The target is a DUF4873 domain-containing protein from Nocardia.

Target sequence: MRQPDADYLGPAVVVLGDREFAVRVRLRGHRQPIDGIYRWYGRVDPDSALDAAAGNRKQRVELRTTEGAANAILGDRDFWGRLRLVGHSAPPYRISTADDLDARMTR

Starting minibinder sequence: SIQELIDFLQELLKELRILLAKVYKYGKFDVKLIKYIKNMAEKGVKRFNGQPYVVFILSMIEKLEREKSMIILRFAIEHVEEMIAYLKAQQ

A model of the two together, with the target as the first chain:
Amino acid sequence: MRQPDADYLGPAVVVLGDREFAVRVRLRGHRQPIDGIYRWYGRVDPDSALDAAAGNRKQRVELRTTEGAANAILGDRDFWGRLRLVGHSAPPYRISTADDLDARMTR
Amino acid sequence: SIQELIDFLQELLKELRILLAKVYKYGKFDVKLIKYIKNMAEKGVKRFNGQPYVVFILSMIEKLEREKSMIILRFAIEHVEEMIAYLKAQQ
Repeated sequence: MRQPDADYLGPAVVVLGDREFAVRVRLRGHRQPIDGIYRWYGRVDPDSALDAAAGNRKQRVELRTTEGAANAILGDRDFWGRLRLVGHSAPPYRISTADDLDARMTR
Repeated sequence: SIQELIDFLQELLKELRILLAKVYKYGKFDVKLIKYIKNMAEKGVKRFNGQPYVVFILSMIEKLEREKSMIILRFAIEHVEEMIAYLKAQQ
């Protein structure tokens, strides 16, 4: 079982400045117990064009998926060199239906 | 051996998951447990002769100790899970 517990897995567009990069992403999110804010994070599958454009510093990006769009910080790399994504509240995907029925009133 | 490294990473993962559960239960990071986990990872670096997986996880735990970030903790857990899966696939 290679990708359990993803809230979004699939195609996305990273908008970095005036450039767009078609990539695949794996995203997860959780309502944080410390402050109650829904925060989301994930990683981008390797992509040479985006890797070159992002360089070795954090970048402010927009992340668009088939389910929505959100601002994020692109940067830091994991052990395998994959770029990370970090955001909070309003993720670029639909929250789980089981949690969504009660949580919609608090968004 | 690969199995010994897998077993060590599974023990680290267990402690990281306990740390996560405590943040949910108490609303704050258990600083003593973070130090315990860091000590485990430091001993692991020596035990496994600076094995890159262990060195990388130690750096994440050091960052976790400094920043006390839930996102860093969740990234650390995911990294250890992926490392274990990769190592198991090599057996």

All structures and binding outcomes here are computed estimates, and none has been measured.

Might the binder mutant Y24M be expected to bind more poorly than the starting design? No; predicted binding is similar. The binder's Tyr24, in helix 1, rests against Pro33 in a target loop, and methionine does the same, so this contact seems not to need an aromatic ring. Binder Ile71 loses touch with target Val86 at no evident cost. The starting design remains the reference, the best design so far, from which each mutant is made and against which it is judged.

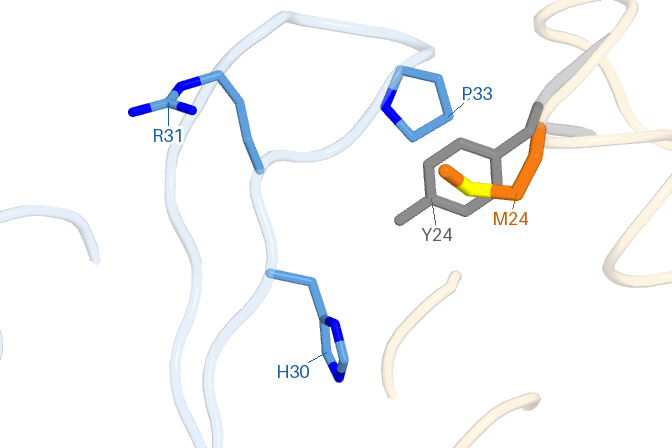
Y24M beside target His30, Arg31 and Pro33, with the old side chain gray, the new one orange and target residues blue. Dashes in these pictures mark polar contacts in a single prediction; the description keeps to bonds found in a majority of the models.

Does A76T weaken predicted binding? No, it looks unaffected. Neither alanine nor threonine at this helix 4 position keeps steady contact with the target. Elsewhere, binder Glu82 and Tyr86 gain contacts with target Trp80, while binder His79 loses its hydrogen bond to target Arg84. The substitution is not kept.

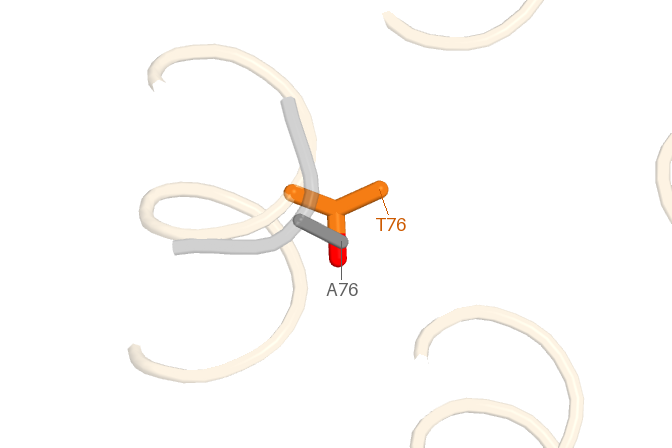
A76T, with no target residue near enough to be drawn.

In which direction do Y24I and F56R together shift affinity? Downward; a large drop is predicted, and the mutant cannot be placed reliably on the target. In the reference, Tyr24 touches target Pro33, and Phe56 in helix 3 lies against target Asp78 and Phe79. Exchanging that phenyl ring for a charged group plausibly spoils the packing, though Y24I may share the blame.

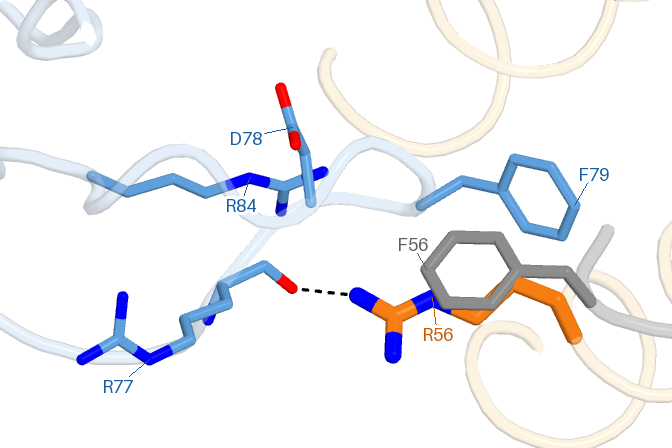
F56R with target Arg77, Asp78, Phe79 and Arg84.

Does R74H make this a better binder? No, it is predicted to be much the same. Binder Arg74, in helix 4, packs against target His30 and Tyr41 and hydrogen bonds to His30, but sits near the like charge of target Arg28. Histidine keeps the packing, hydrogen bonds to Tyr41 instead and removes the close pairing of positive charges. The trade appears even, and Arg74 stays.

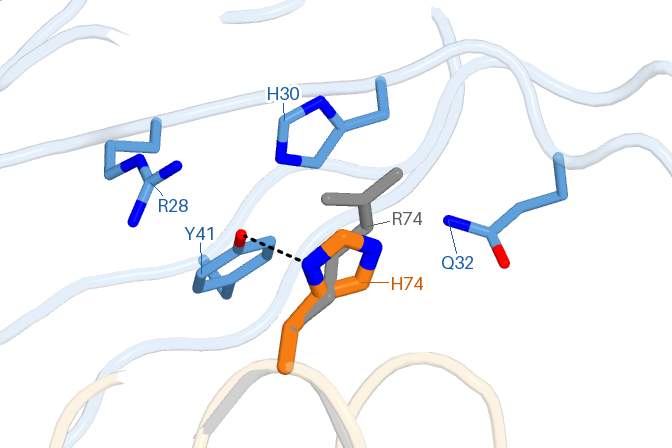
R74H among target Arg28, His30, Gln32 and Tyr41.

Might H79K be expected to bind more poorly? Yes, far poorer binding is expected. The binder's His79, in helix 4, nestles against target Asp78 and Phe79 and hydrogen bonds to target Arg84 and the Phe79 backbone. The mutant has no dependable bound structure, but a likely problem is that lysine brings a full positive charge close to several target arginines.

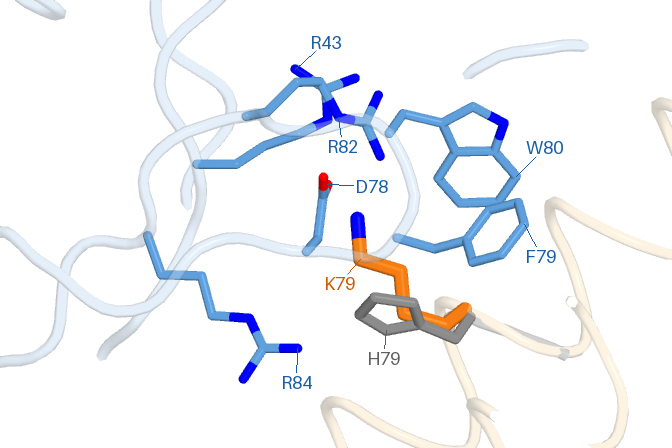
H79K laid onto the reference pose, with target Arg43, Asp78, Phe79, Trp80, Arg82 and Arg84.

Do F56I and E78Y together weaken binding? Yes, severely in the prediction, which yields no convincing complex. Binder Glu78, in helix 4, forms salt bridges with target Arg26 and Arg28 and a hydrogen bond with target Tyr41. Neutral tyrosine cannot replace those salt bridges, and isoleucine at binder position 56 lacks the ring that meets target Phe79. Either loss, or both, could be responsible.

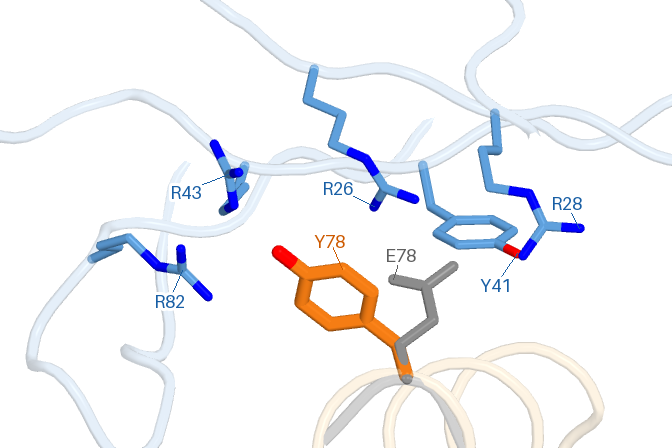
E78Y superposed on the reference pose, near target Arg26, Arg28, Tyr41, Arg43 and Arg82.

Which way do Y24M and F56D move affinity? Sharply downward, by prediction, with the binder's placement left uncertain. Since Y24M alone makes little difference, suspicion falls on F56D. Aspartate removes the ring that covers target Asp78 and Phe79 and would put a negative charge near that of Asp78.

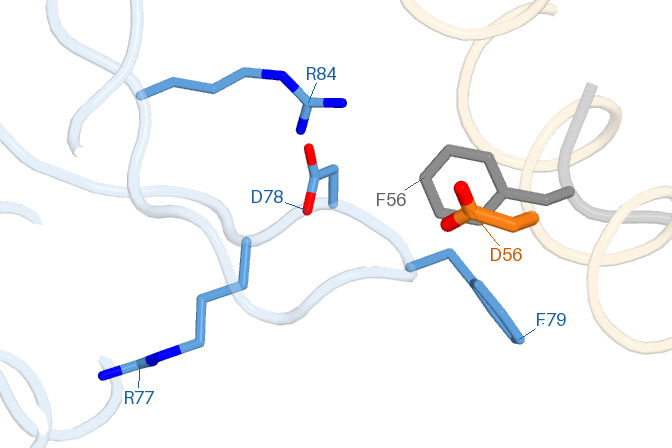
F56D beside target Arg77, Asp78, Phe79 and Arg84.

Does E82K improve the binder? No, it is predicted to be far worse, and no clear binding mode emerges. Binder Glu82, in helix 4, leans on target Trp80 and forms a salt bridge with target Arg82, although it also lies near target Asp78. Reversing the charge probably turns the attraction to Arg82 into repulsion, outweighing any relief near Asp78.

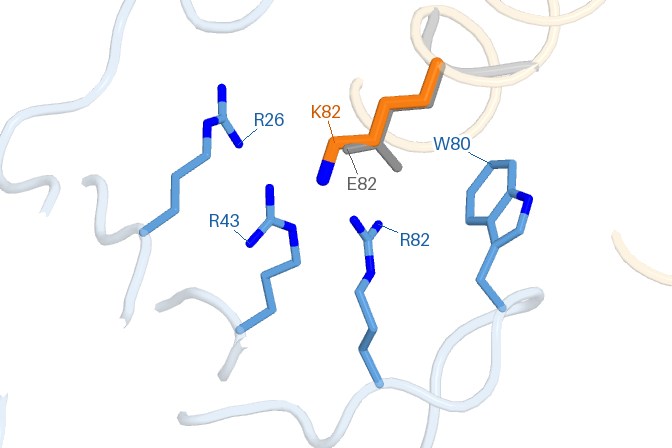
E82K laid onto the reference pose, with target Arg26, Arg43, Trp80 and Arg82.

Might a mutant with F29D and F75K bind more poorly? Yes, much poorer binding is expected, and its contacts cannot be modelled with confidence. In the reference, the loop residue Phe29 touches target Ile34, while Phe75 in helix 4 lies on Tyr41 and Arg84 of the target's strands. Both substitutions replace nonpolar packing with a charge, and lysine may also repel Arg84. Their effects cannot be separated.

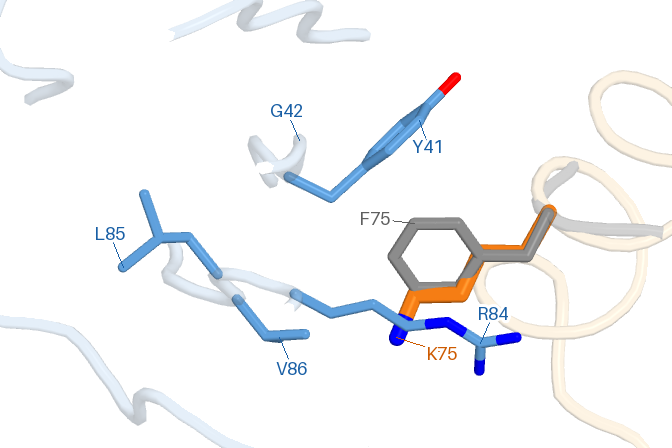
F75K superposed on the reference pose, with target Tyr41, Gly42, Arg84, Leu85 and Val86.

Does E82L weaken binding? Yes, the predicted loss is large, and the complex is again poorly defined. Leucine could in principle pack against target Trp80, but it cannot pair with target Arg82. With both lysine and leucine faring badly, binder position 82 seems to need its acidic group.

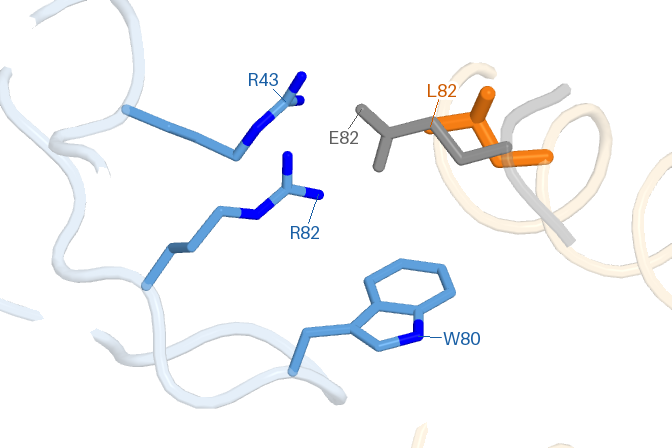
E82L next to target Arg43, Trp80 and Arg82.

In which direction does R74K shift affinity? Downward; predicted affinity falls steeply, with no trustworthy bound arrangement. Lysine preserves the charge, yet histidine is the tolerated replacement. Arginine and histidine both have flat groups that can hydrogen bond, which suggests that this shape matters more than charge against target His30 and Tyr41.

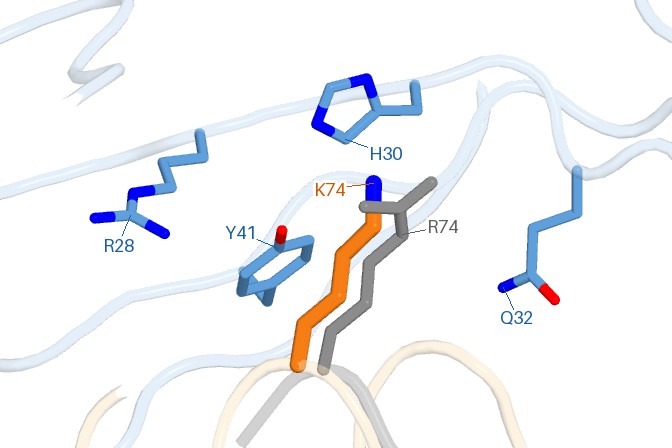
R74K among target Arg28, His30, Gln32 and Tyr41.

Do F56W and M83L make a better binder? No, a worse one is predicted. Tryptophan at binder position 56 still meets target Asp78 and Phe79. In helix 4, however, Met83 reaches both target Phe79 and Trp80, whereas leucine reaches only Trp80. Binder His79 also loses its packing and backbone hydrogen bond with Phe79. A looser hold on this target loop may explain the decline, though either substitution could cause it.

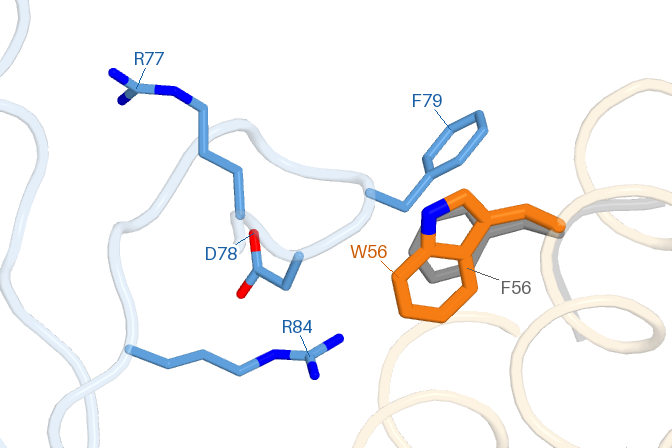
F56W with target Arg77, Asp78, Phe79 and Arg84.

Might I71V be expected to bind more poorly? No; modelled binding is about the same. Binder Ile71, early in helix 4, touches target Arg39, Tyr41 and Val86. Valine, one carbon smaller, gives up only Val86, a contact that appears dispensable. The reference is unchanged.

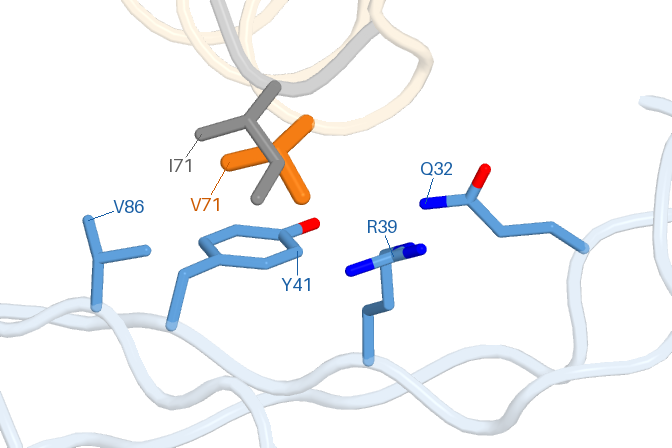
I71V near target Gln32, Arg39, Tyr41 and Val86.

Does E4D weaken binding? No, computed binding looks unaffected. Neither acid at this helix 1 position engages the target steadily. Binder His79 again loses its hydrogen bond to target Arg84 without apparent penalty, and the starting design is still the reference.

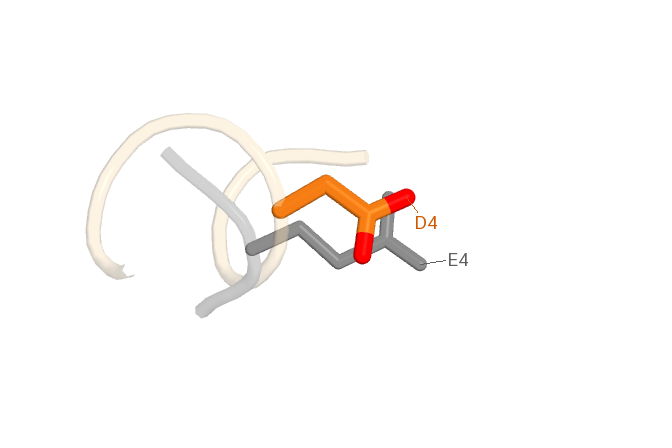
E4D, with no target residue close enough to show.

Which way does F29M shift affinity? Neither way; predicted affinity is about level. The binder's Phe29 rests on target Ile34, whereas methionine makes no lasting contact, and binder Ile71 slips off target Val86. This loop position seems to contribute little, which hints that F75K is the more damaging half of the F29D and F75K pair. Phe29 is retained.

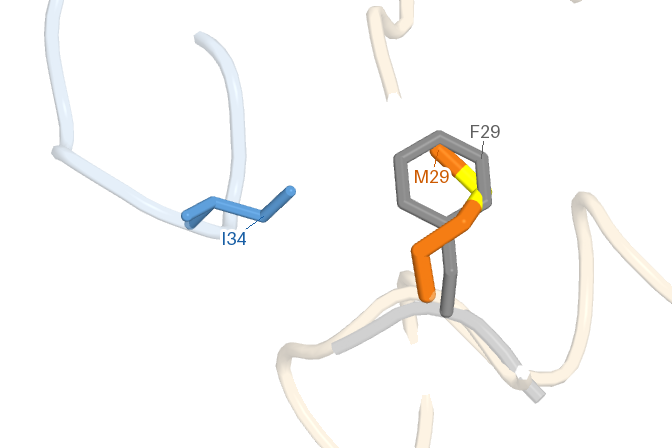
F29M beside target Ile34.

Does M83Y make this a better binder? Yes, a far better one by prediction. Like methionine, tyrosine at this helix 4 position contacts target Phe79 and Trp80, but its broad, rigid ring probably fits those aromatic side chains better. Binder His79 now also reaches Trp80, though it loses its hydrogen bond to target Arg84, and binder Phe75 picks up target Gly42. Binder Glu82 no longer sits close to target Asp78, while binder Lys63 comes near the like charge of Arg84. This mutant becomes the reference.

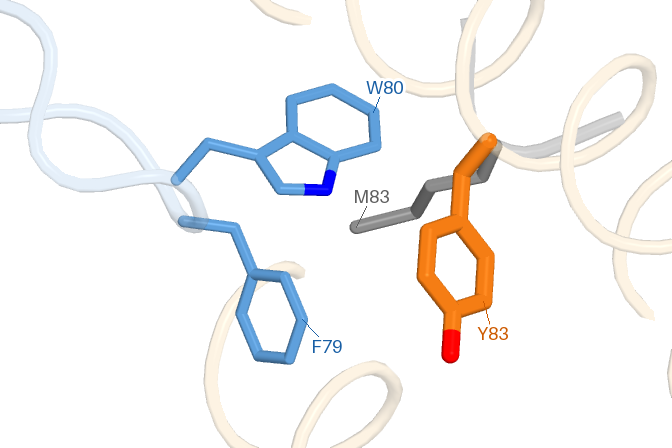
M83Y with target Phe79 and Trp80.

Might adding G27H and M70E be expected to impair binding? No; the mutant is predicted to bind better. Gly27, in a binder loop, only grazes target Ile34, whereas histidine supplies a side chain that lies against target Pro33. In helix 4, Met70 touches target Gln32 and Pro33, and glutamate keeps only Gln32. Binder Ile71 also loses target Arg39. Histidine may take over the covering of Pro33, and glutamate may suit this arginine-rich surface, but neither is tested alone. Both enter the reference.

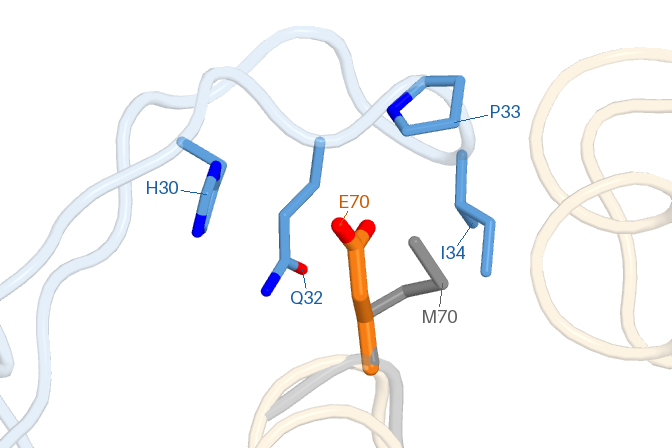
M70E alongside target His30, Gln32, Pro33 and Ile34.

Does M60E weaken binding? No, it strengthens predicted binding. Binder Met60, in helix 3, merely brushes target Arg84, while glutamate forms a salt bridge with it. Giving that arginine a counter-charge is the likely benefit, especially with binder Lys63 close by. Binder Phe75 also gains contact with target Val86. M60E is carried forward.

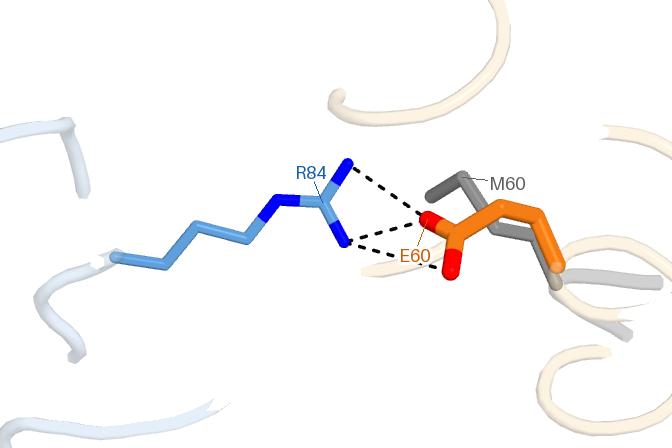
M60E with target Arg84.

In which direction do Y53F and H79D shift affinity? Neither; it is predicted to stay about the same. At binder position 53, in helix 3, phenylalanine meets target Phe79 as tyrosine does. Aspartate at binder position 79 gives up histidine's packing on target Asp78, Phe79 and Trp80 and its backbone hydrogen bond. It instead forms salt bridges with target Arg43 and Arg84, despite lying near Asp78. Among other shifts, binder Glu78 trades its salt bridge with target Arg26 for one with Arg43. The gains seem to offset the losses, and neither substitution is kept.

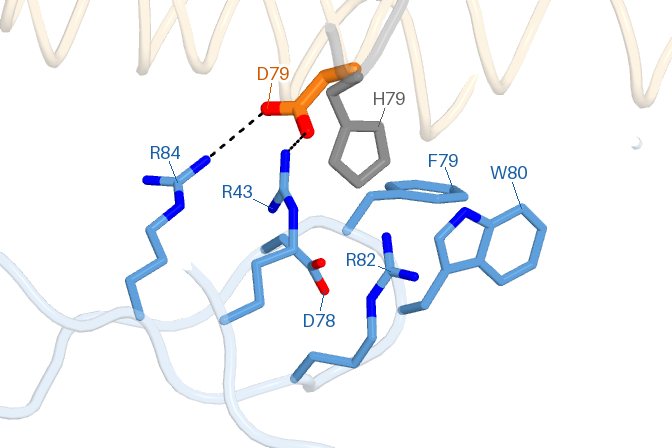
H79D among target Arg43, Asp78, Phe79, Trp80, Arg82 and Arg84.

The best design overall carries G27H, M60E, M70E and M83Y, and is predicted to bind far better than the starting design, with a confidently modelled interface.

Final sequence: SIQELIDFLQELLKELRILLAKVYKYHKFDVKLIKYIKNMAEKGVKRFNGQPYVVFILSEIEKLEREKSEIILRFAIEHVEEYIAYLKAQQ

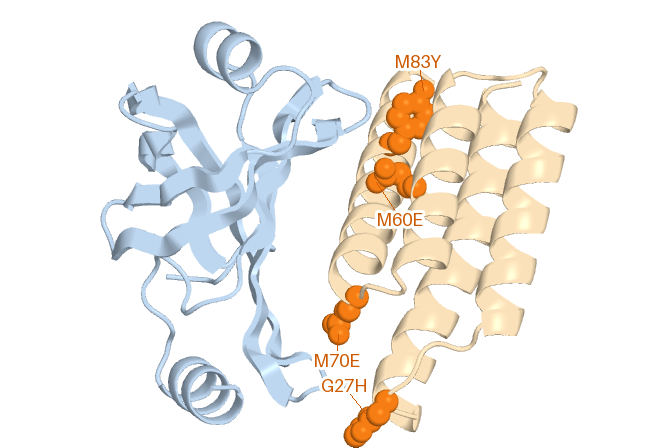
The whole final complex, with the target pale blue, the binder pale orange and side chains that differ from the start as orange spheres.

The predictions favor a binder that surrounds the target's Phe79 and Trp80 loop with aromatic side chains. Tyrosine at binder position 83 is the clearest gain, supported by the binder's Tyr53, Phe56, His79 and Tyr86. On the target's strands, they favor Phe75 of the binder over target Tyr41, and a flat, hydrogen-bonding arginine or histidine at binder position 74 against target His30.

They also favor acids facing the target's arginines: binder Glu60 for target Arg84, binder Glu78 for target Arg26 and Arg28, and binder Glu82 for target Arg82. Near the target's Pro33 loop, binder His27 and Glu70 help as a pair, while binder positions 24, 29 and 71 accept the modest nonpolar swaps tried alone.

The changes to avoid are lysine at binder positions 74, 79 or 82 and loss of the acid at 82. On the less certain evidence of paired substitutions, the predictions also disfavor a charge in place of the binder's Phe56 or Phe75, removal of its Glu78, and reduced packing around the target's Phe79.